# Recognizing a strand and its flanking helix on a BMC domain protein

Binding alongside a β-strand poses two chemical problems at once: backbone groups must trade water for well-aligned hydrogen bonds, and side chains must fit the surfaces on either face of the sheet. A 92-residue minibinder faced both on its target, a BMC domain-containing protein from Hyphomicrobiales. All structures and binding outcomes described here were computed, not measured.

Target sequence: MVFIEVKSLGGINYLRAADVVAVQYVEPRKSTVVLGTGALIQCVEAAKDIAERVEAAVAATAAGLKG

Starting binder: GEEEVTFEFYIFSKDGRYLIRLKFKQISDDKISSVEISATALSGASKKSKAFKKLLESLKEILKKPAKTAKSISDLKNEIVELLIAANKNDQ

The predicted pose of the binder on its target:
Amino acid sequence: MVFIEVKSLGGINYLRAADVVAVQYVEPRKSTVVLGTGALIQCVEAAKDIAERVEAAVAATAAGLKG
Amino acid sequence: GEEEVTFEFYIFSKDGRYLIRLKFKQISDDKISSVEISATALSGASKKSKAFKKLLESLKEILKKPAKTAKSISDLKNEIVELLIAANKNDQ
């Protein structure tokens, strides 16, 4: 189980990478994370950065399961 | 100036990551004059995936709905988000 850290309007959140359905671009440094539950997290980070972080966490999970 | 609206979503599936861009022009609060959907497959994902093709078809249907029903940009985004969640669950 791998978590990612995101900077939200309410502060720092830790999200389970596998729960992230989508990341929406809002502004260059604003994005919205969509979770499988339907929850929306308004973030003060670029959507691309969060998306890469999610993908890296998923890759790390796969490597950990192998090893 | 011009009222062009773009929604951009990075989405995640077992096939990989996709960047979906929906671009449309708005004449008034409840009337859309044009719609474009583009998709980029990232990290080795395939645009030929059955799940991804079904998602694109569903998105196109949302965007083809008549403007007779007043639909804000926010309502449209909510419909898209619900589709993305549903597609993700079916991909599990």

The binder's first strand paired with the target through backbone hydrogen bonds, from Glu8 to target Tyr25 and from Tyr10 to target Val23. Binder Tyr10, Phe12, Arg17 and Ser43 reached a target helix, while the binder's second helix lay against target Val21 and Val34. Each mutant carried several swaps in the binder and was compared with the parent, the best design up to that point.

## F9M/I11V/R17W/N88D

The predicted interaction of F9M/I11V/R17W/N88D lost much strength against the parent. Trp17, on the binder's second strand, touched target Ala51 and Glu55 but could not replace arginine's salt bridge to Glu55. Binder Phe12 also lost its packing against target Val21 and Val23. Either loss may have contributed, and the parent was kept.

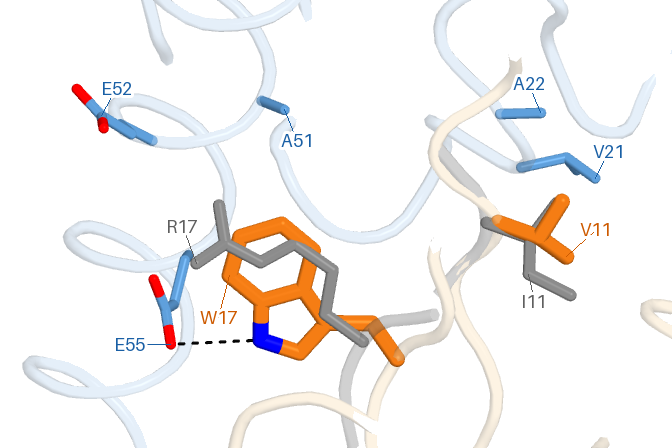
R17W and I11V near target Val21, Ala22, Ala51 and Glu55, with old side chains gray, new ones orange and target residues blue. In every panel, a dashed line is a polar contact in that particular model; the discussion ignores those that don't recur across predictions.

## F7N/K77E/L84A/I85V

Per the model, binding after F7N/K77E/L84A/I85V moved neither clearly up nor down, so the parent stayed. Shortening binder Ile85 to valine shifted its contact from target Val34 to Gly38. Binder Phe12 gave up target Val20, Ala22 and Val23 and gained Glu55, a rearrangement that appeared tolerable.

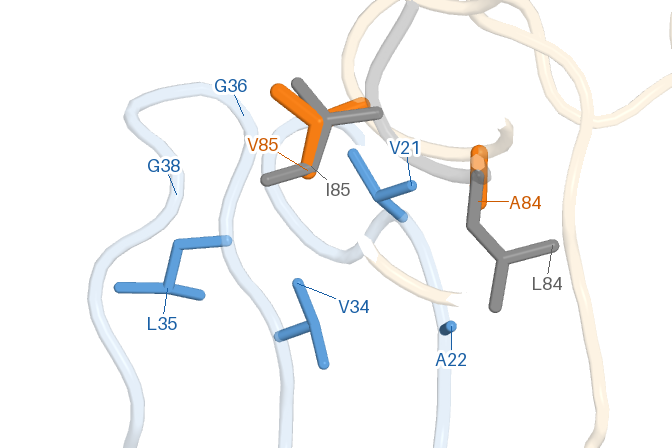
I85V and L84A beside target Val21, Ala22, Val34 and Gly38.

## Y10F/I11V/R17M

For predicted binding, Y10F/I11V/R17M was beneficial, and this mutant became the parent. Binder Phe10 kept tyrosine's backbone bond to target Val23 and its seat on Ala47, Lys48 and Ala51, suggesting that the hydroxyl was dispensable. Binder Met17 exchanged the salt bridge for nonpolar contact with target Ala51, while Val11 remained peripheral. A flexible hydrophobic chain may suit that helix, although no swap was isolated.

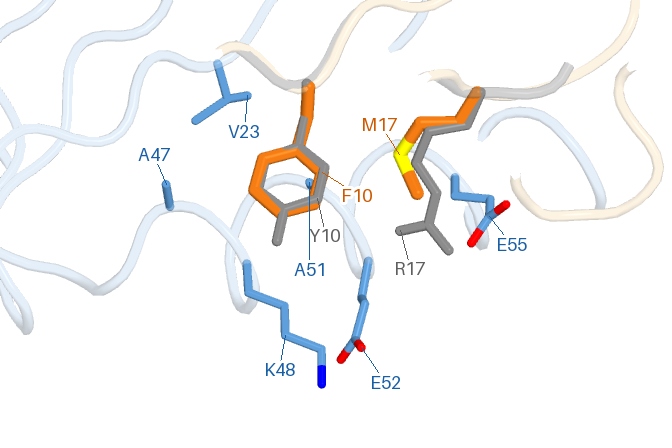
Y10F and R17M with target Val23, Ala47, Lys48, Ala51 and Glu55.

## E8K/F12L

The E8K/F12L mutant was expected to bind about as well as the parent and was not retained. Binder Lys8 preserved the backbone bond and packing with target Tyr25, neither of which needs a negative charge. The smaller binder Leu12 lost target Val20, Val23 and Ala51 but held Ala22, Val54 and Val21, including a backbone bond to the last.

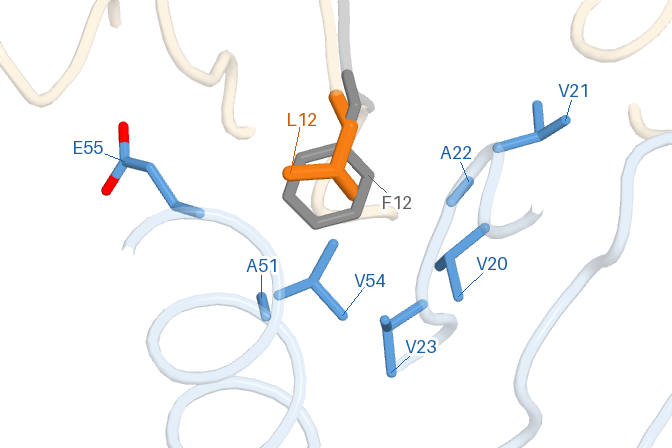
F12L among target Val20 to Val23, Ala51 and Val54.

## F9T/F10N/K77H/L84F

The modelled interaction of F9T/F10N/K77H/L84F was far weaker than that of the parent, which was kept. No reliable placement emerged, so new contacts could not be read. Small polar groups had replaced the binder rings lying on target Gln24 and on the target helix, plausibly removing needed nonpolar surface.

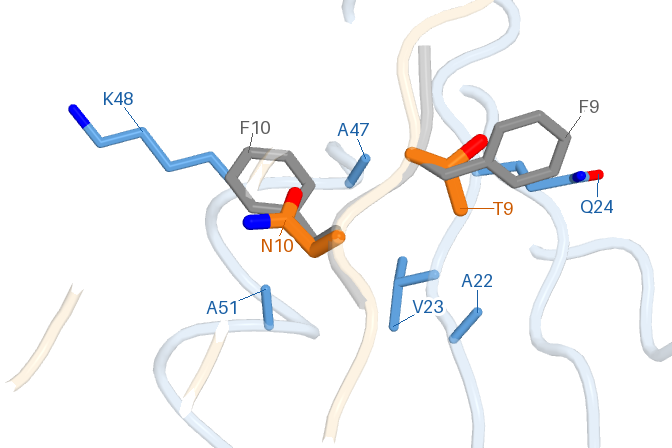
F10N and F9T with target Val23, Gln24, Ala47, Lys48 and Ala51.

## V81M/N88S

Computed binding moved downward after V81M/N88S, and both swaps were dropped. On the binder's second helix, Met81 added target Leu40 to the existing Val34 contact, and Ser88 still met target Val21. These contacts did not explain the decline.

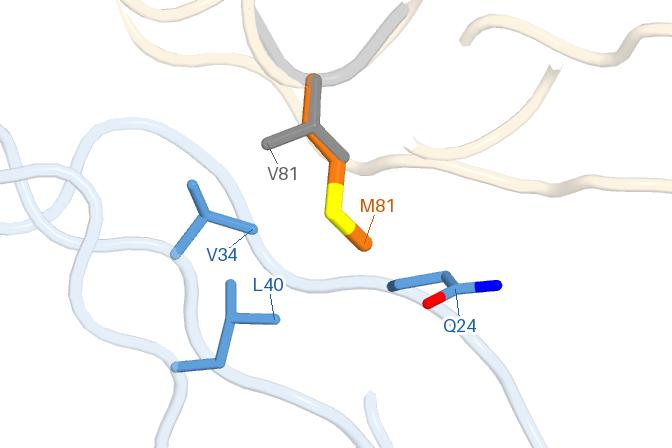
V81M near target Gln24, Val34 and Leu40.

## E8D/F9L/L84M

E8D/F9L/L84M was strongly detrimental to predicted binding, leaving the parent in place. The shorter binder Asp8 kept its backbone bond to target Tyr25 but no longer packed against that residue. Binder Leu9 still met target Gln24, though without a flat ring, and binder Met84 only grazed the target. Poorer packing along the paired strand was a possible cause.

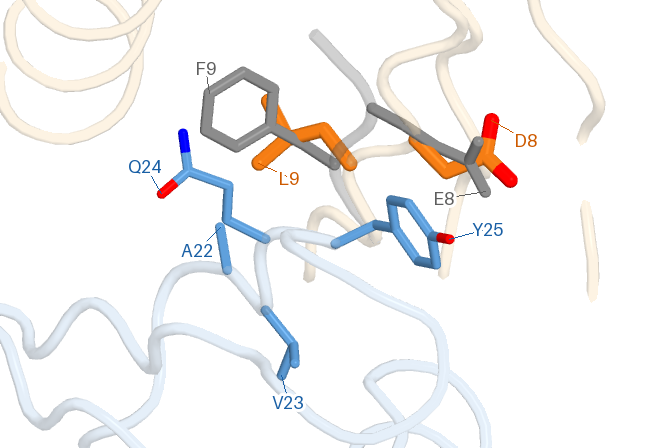
E8D and F9L alongside target Ala22 to Tyr25.

## F7D/F12V/S43D

The F7D/F12V/S43D mutant was predicted to bind far worse and was discarded. Binder Asp7 gained a hydrogen bond to target Gln24, but Val12 lost target Ala22, Val23 and Ala51, and Glu8 lost its packing against target Tyr25. In a binder loop, Asp43 forfeited serine's hydrogen bond to target Glu55 and may have repelled that carboxylate.

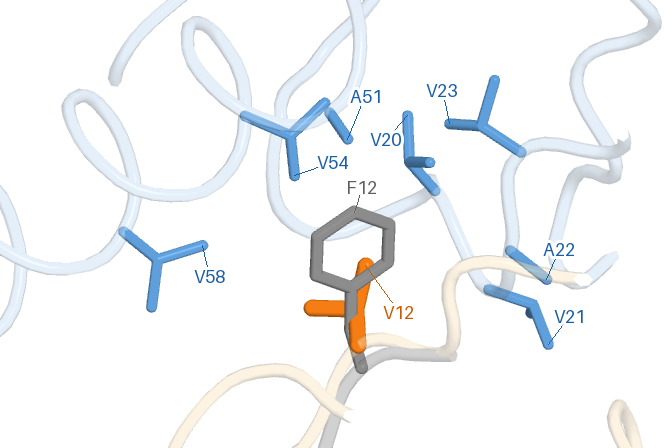
F12V among target Val20 to Val23, Ala51 and Val54.

## F7Y/F9I/S43R

The computed interaction of F7Y/F9I/S43R lost strength, and the parent stood. Binder Arg43 lay against target Glu55 without forming a salt bridge or preserving serine's hydrogen bond. Binder Ile9 still contacted target Gln24, and Tyr7 scarcely reached the target. The missing bond or the missing ring at position 9 could have been responsible.

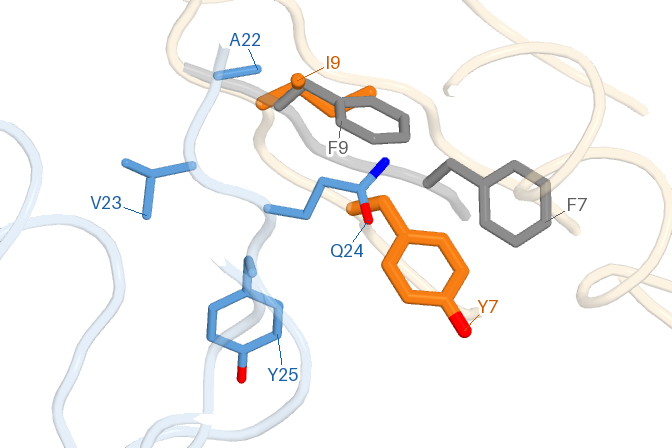
F9I and F7Y alongside target Ala22 to Tyr25.

## F12L/A51F/K77N/L84M

Per the model, binding moved upward after F12L/A51F/K77N/L84M, making this mutant the parent. Binder Leu12 again retained target Val21, Ala22 and Val54. Phe51, on the binder's first helix, made no persistent target contact, and binder Asn77 and Met84 made only glancing ones. Since F12L had earlier appeared in a neutral mutant, the helix swaps may have helped indirectly, but the contacts left the gain unexplained.

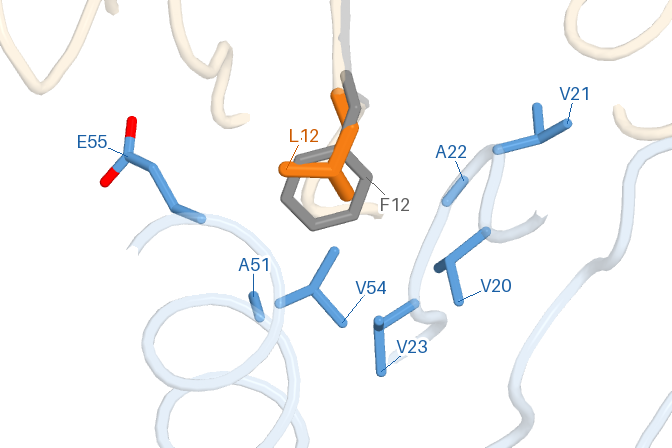
F12L with target Val21, Ala22, Val54 and their neighbours.

## Q26V/L76V/N88K

For modelled binding, Q26V/L76V/N88K was essentially neutral and was not carried forward. Binder positions 26 and 76 had no lasting contact with the target before or after. Binder Lys88 rested on target Val21 as asparagine had, perhaps through its methylene groups.

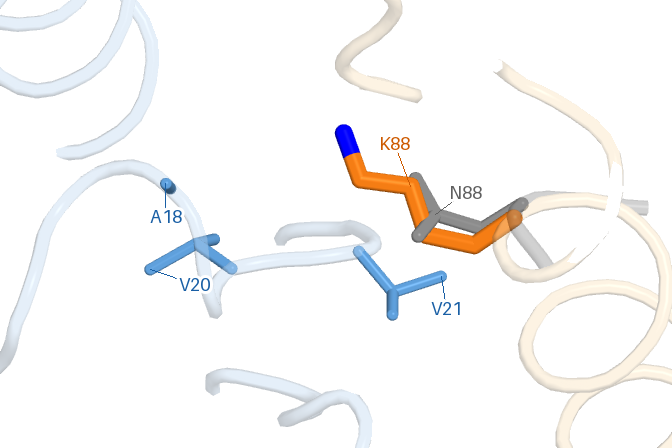
N88K near target Ala18, Val20 and Val21.

## F9L/L12I

The F9L/L12I mutant was expected to bind worse than the parent and was set aside. Binder Ile12 kept the backbone bond to target Val21 but traded Ala22 for Val20, while binder Met84 picked up target Ala22. Binder Leu9 stayed on target Gln24. Branching close to the backbone at position 12, or ring loss at position 9, may have impaired the fit.

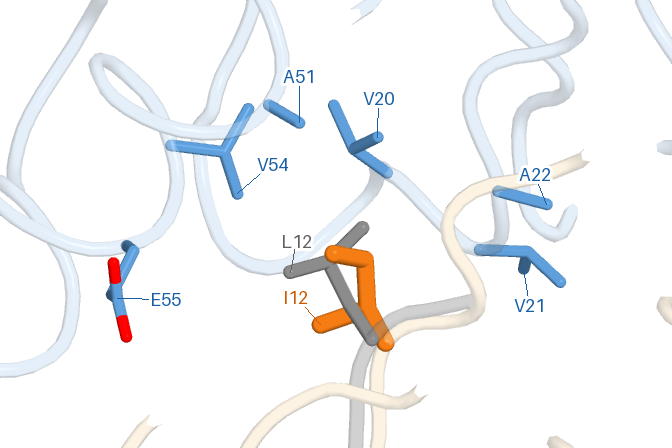
L12I among target Val20, Val21, Ala22 and Val54.

## F10L/G16R/M17S/I85L

The predicted interaction of F10L/G16R/M17S/I85L weakened greatly, so the parent remained. The model could not settle on a bound arrangement. Binder Phe10 and Met17 had covered the target helix at Ala47, Lys48, Ala51 and Glu55, and leucine and serine may have been too small to do so.

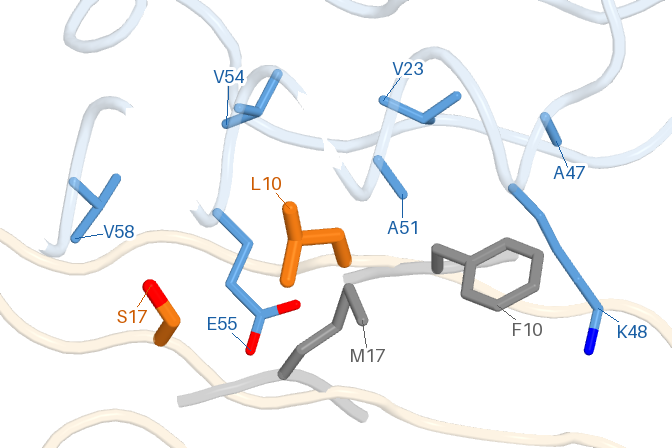
F10L and M17S with target Ala47, Lys48, Ala51 and Glu55.

## E61K/N88K/D91E

Computed binding stayed about level after E61K/N88K/D91E, and the parent was unchanged. Binder Lys88 again preserved the contact with target Val21. Binder positions 61, in the first helix, and 91, in a loop, engaged the target steadily in neither form.

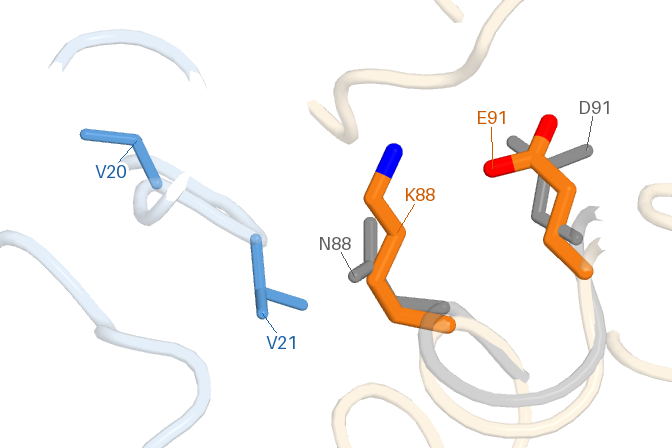
N88K and D91E with target Val20 and Val21.

## F9Y/V11E/N88E

F9Y/V11E/N88E was highly detrimental in the prediction and was rejected. Binder Tyr9 added a hydrogen bond to its contact with target Gln24. However, binder Glu11 skimmed target Val21 and Ala22, and Glu88 lay on the same valine. Carboxylates beside this nonpolar patch may have lost hydration without compensation.

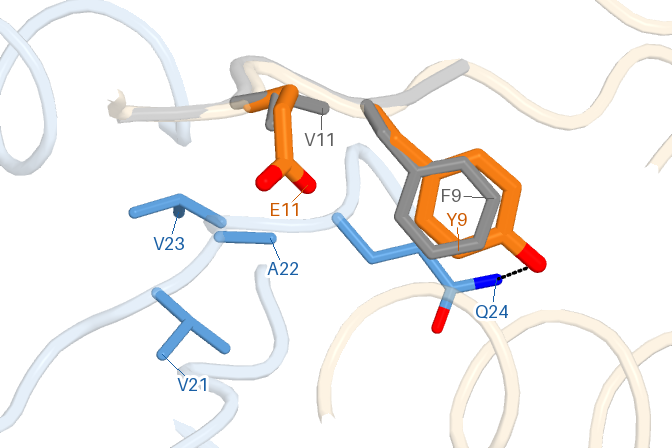
F9Y and V11E alongside target Val21 to Gln24.

## F9L/F10D/N77G

The F9L/F10D/N77G mutant was predicted to bind much worse, and the parent was retained. No trustworthy complex was obtained. Aspartate was probably a poor substitute for binder Phe10 against target Ala47 and Ala51, and glycine may also have loosened the binder's second helix.

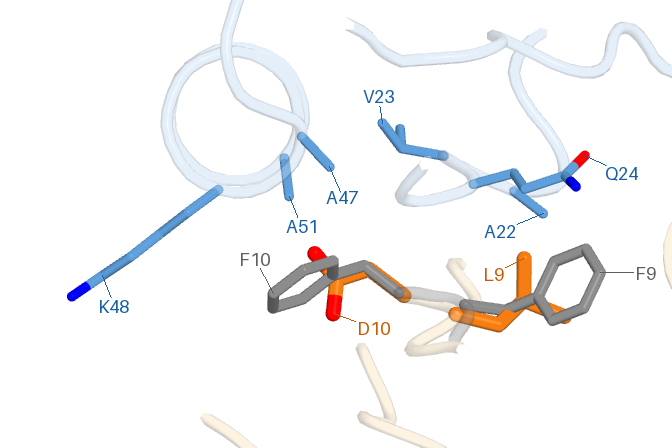
F10D and F9L with target Val23, Gln24, Ala47, Lys48 and Ala51.

## F7K/S38E

The modelled interaction of F7K/S38E gained strength over the parent, and both swaps were kept. Binder Lys7 only brushed target Gln24, as phenylalanine had, and Glu38 on the binder's third strand made no stable target contact. The contacts offered no explanation, though an effect on the binder's own sheet was conceivable.

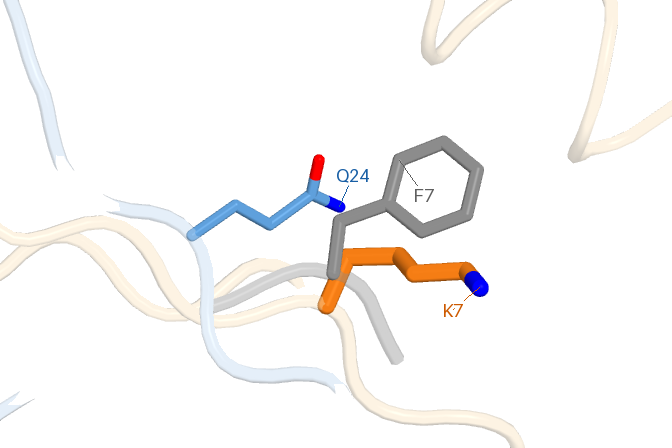
F7K beside target Gln24.

## The resulting binder

The best design overall combined F7K/Y10F/I11V/F12L/R17M/S38E/A51F/K77N/L84M and was predicted to bind far better than the starting one.

Final binder: GEEEVTKEFFVLSKDGMYLIRLKFKQISDDKISSVEIEATALSGASKKSKFFKKLLESLKEILKKPAKTAKSISDLNNEIVELMIAANKNDQ

Its confidently modelled interface joined the backbones of binder Glu8, Phe10 and Leu12 to target Tyr25, Val23 and Val21, respectively. Binder Asn77 now also formed a hydrogen bond to target Gln24.

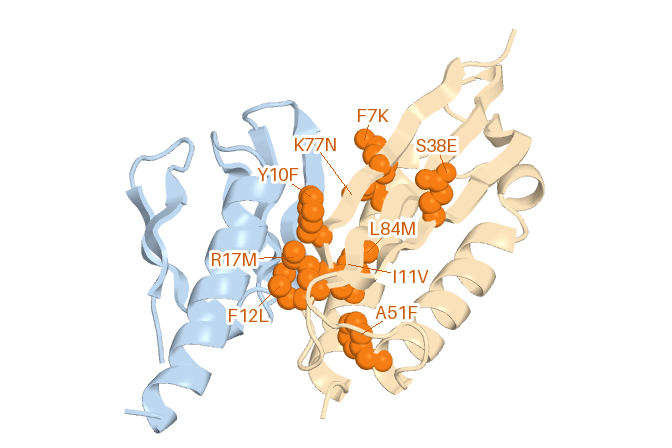
The whole final complex, with the target pale blue, the binder pale orange and side chains that differ from the start as orange spheres.

## What the target asked of a binder

The predictions favored a paired strand at binder positions 8 to 12, with phenylalanine at 9, an aromatic ring at 10, and leucine or phenylalanine at 12. Around it, they favored binder Met17 on the target helix, Ser43 hydrogen-bonded to target Glu55, and aliphatic Val81 and Ile85 over target Val34. Lysine was tolerated at binder positions 8 and 88.

Because swaps always came in groups, each preference remained an inference. On that basis, the predictions argued against replacing binder Phe9 or Ser43, placing β-branched residues at 12, putting acids at 11 or 88 beside target Val21 and, above all, removing the ring at 10.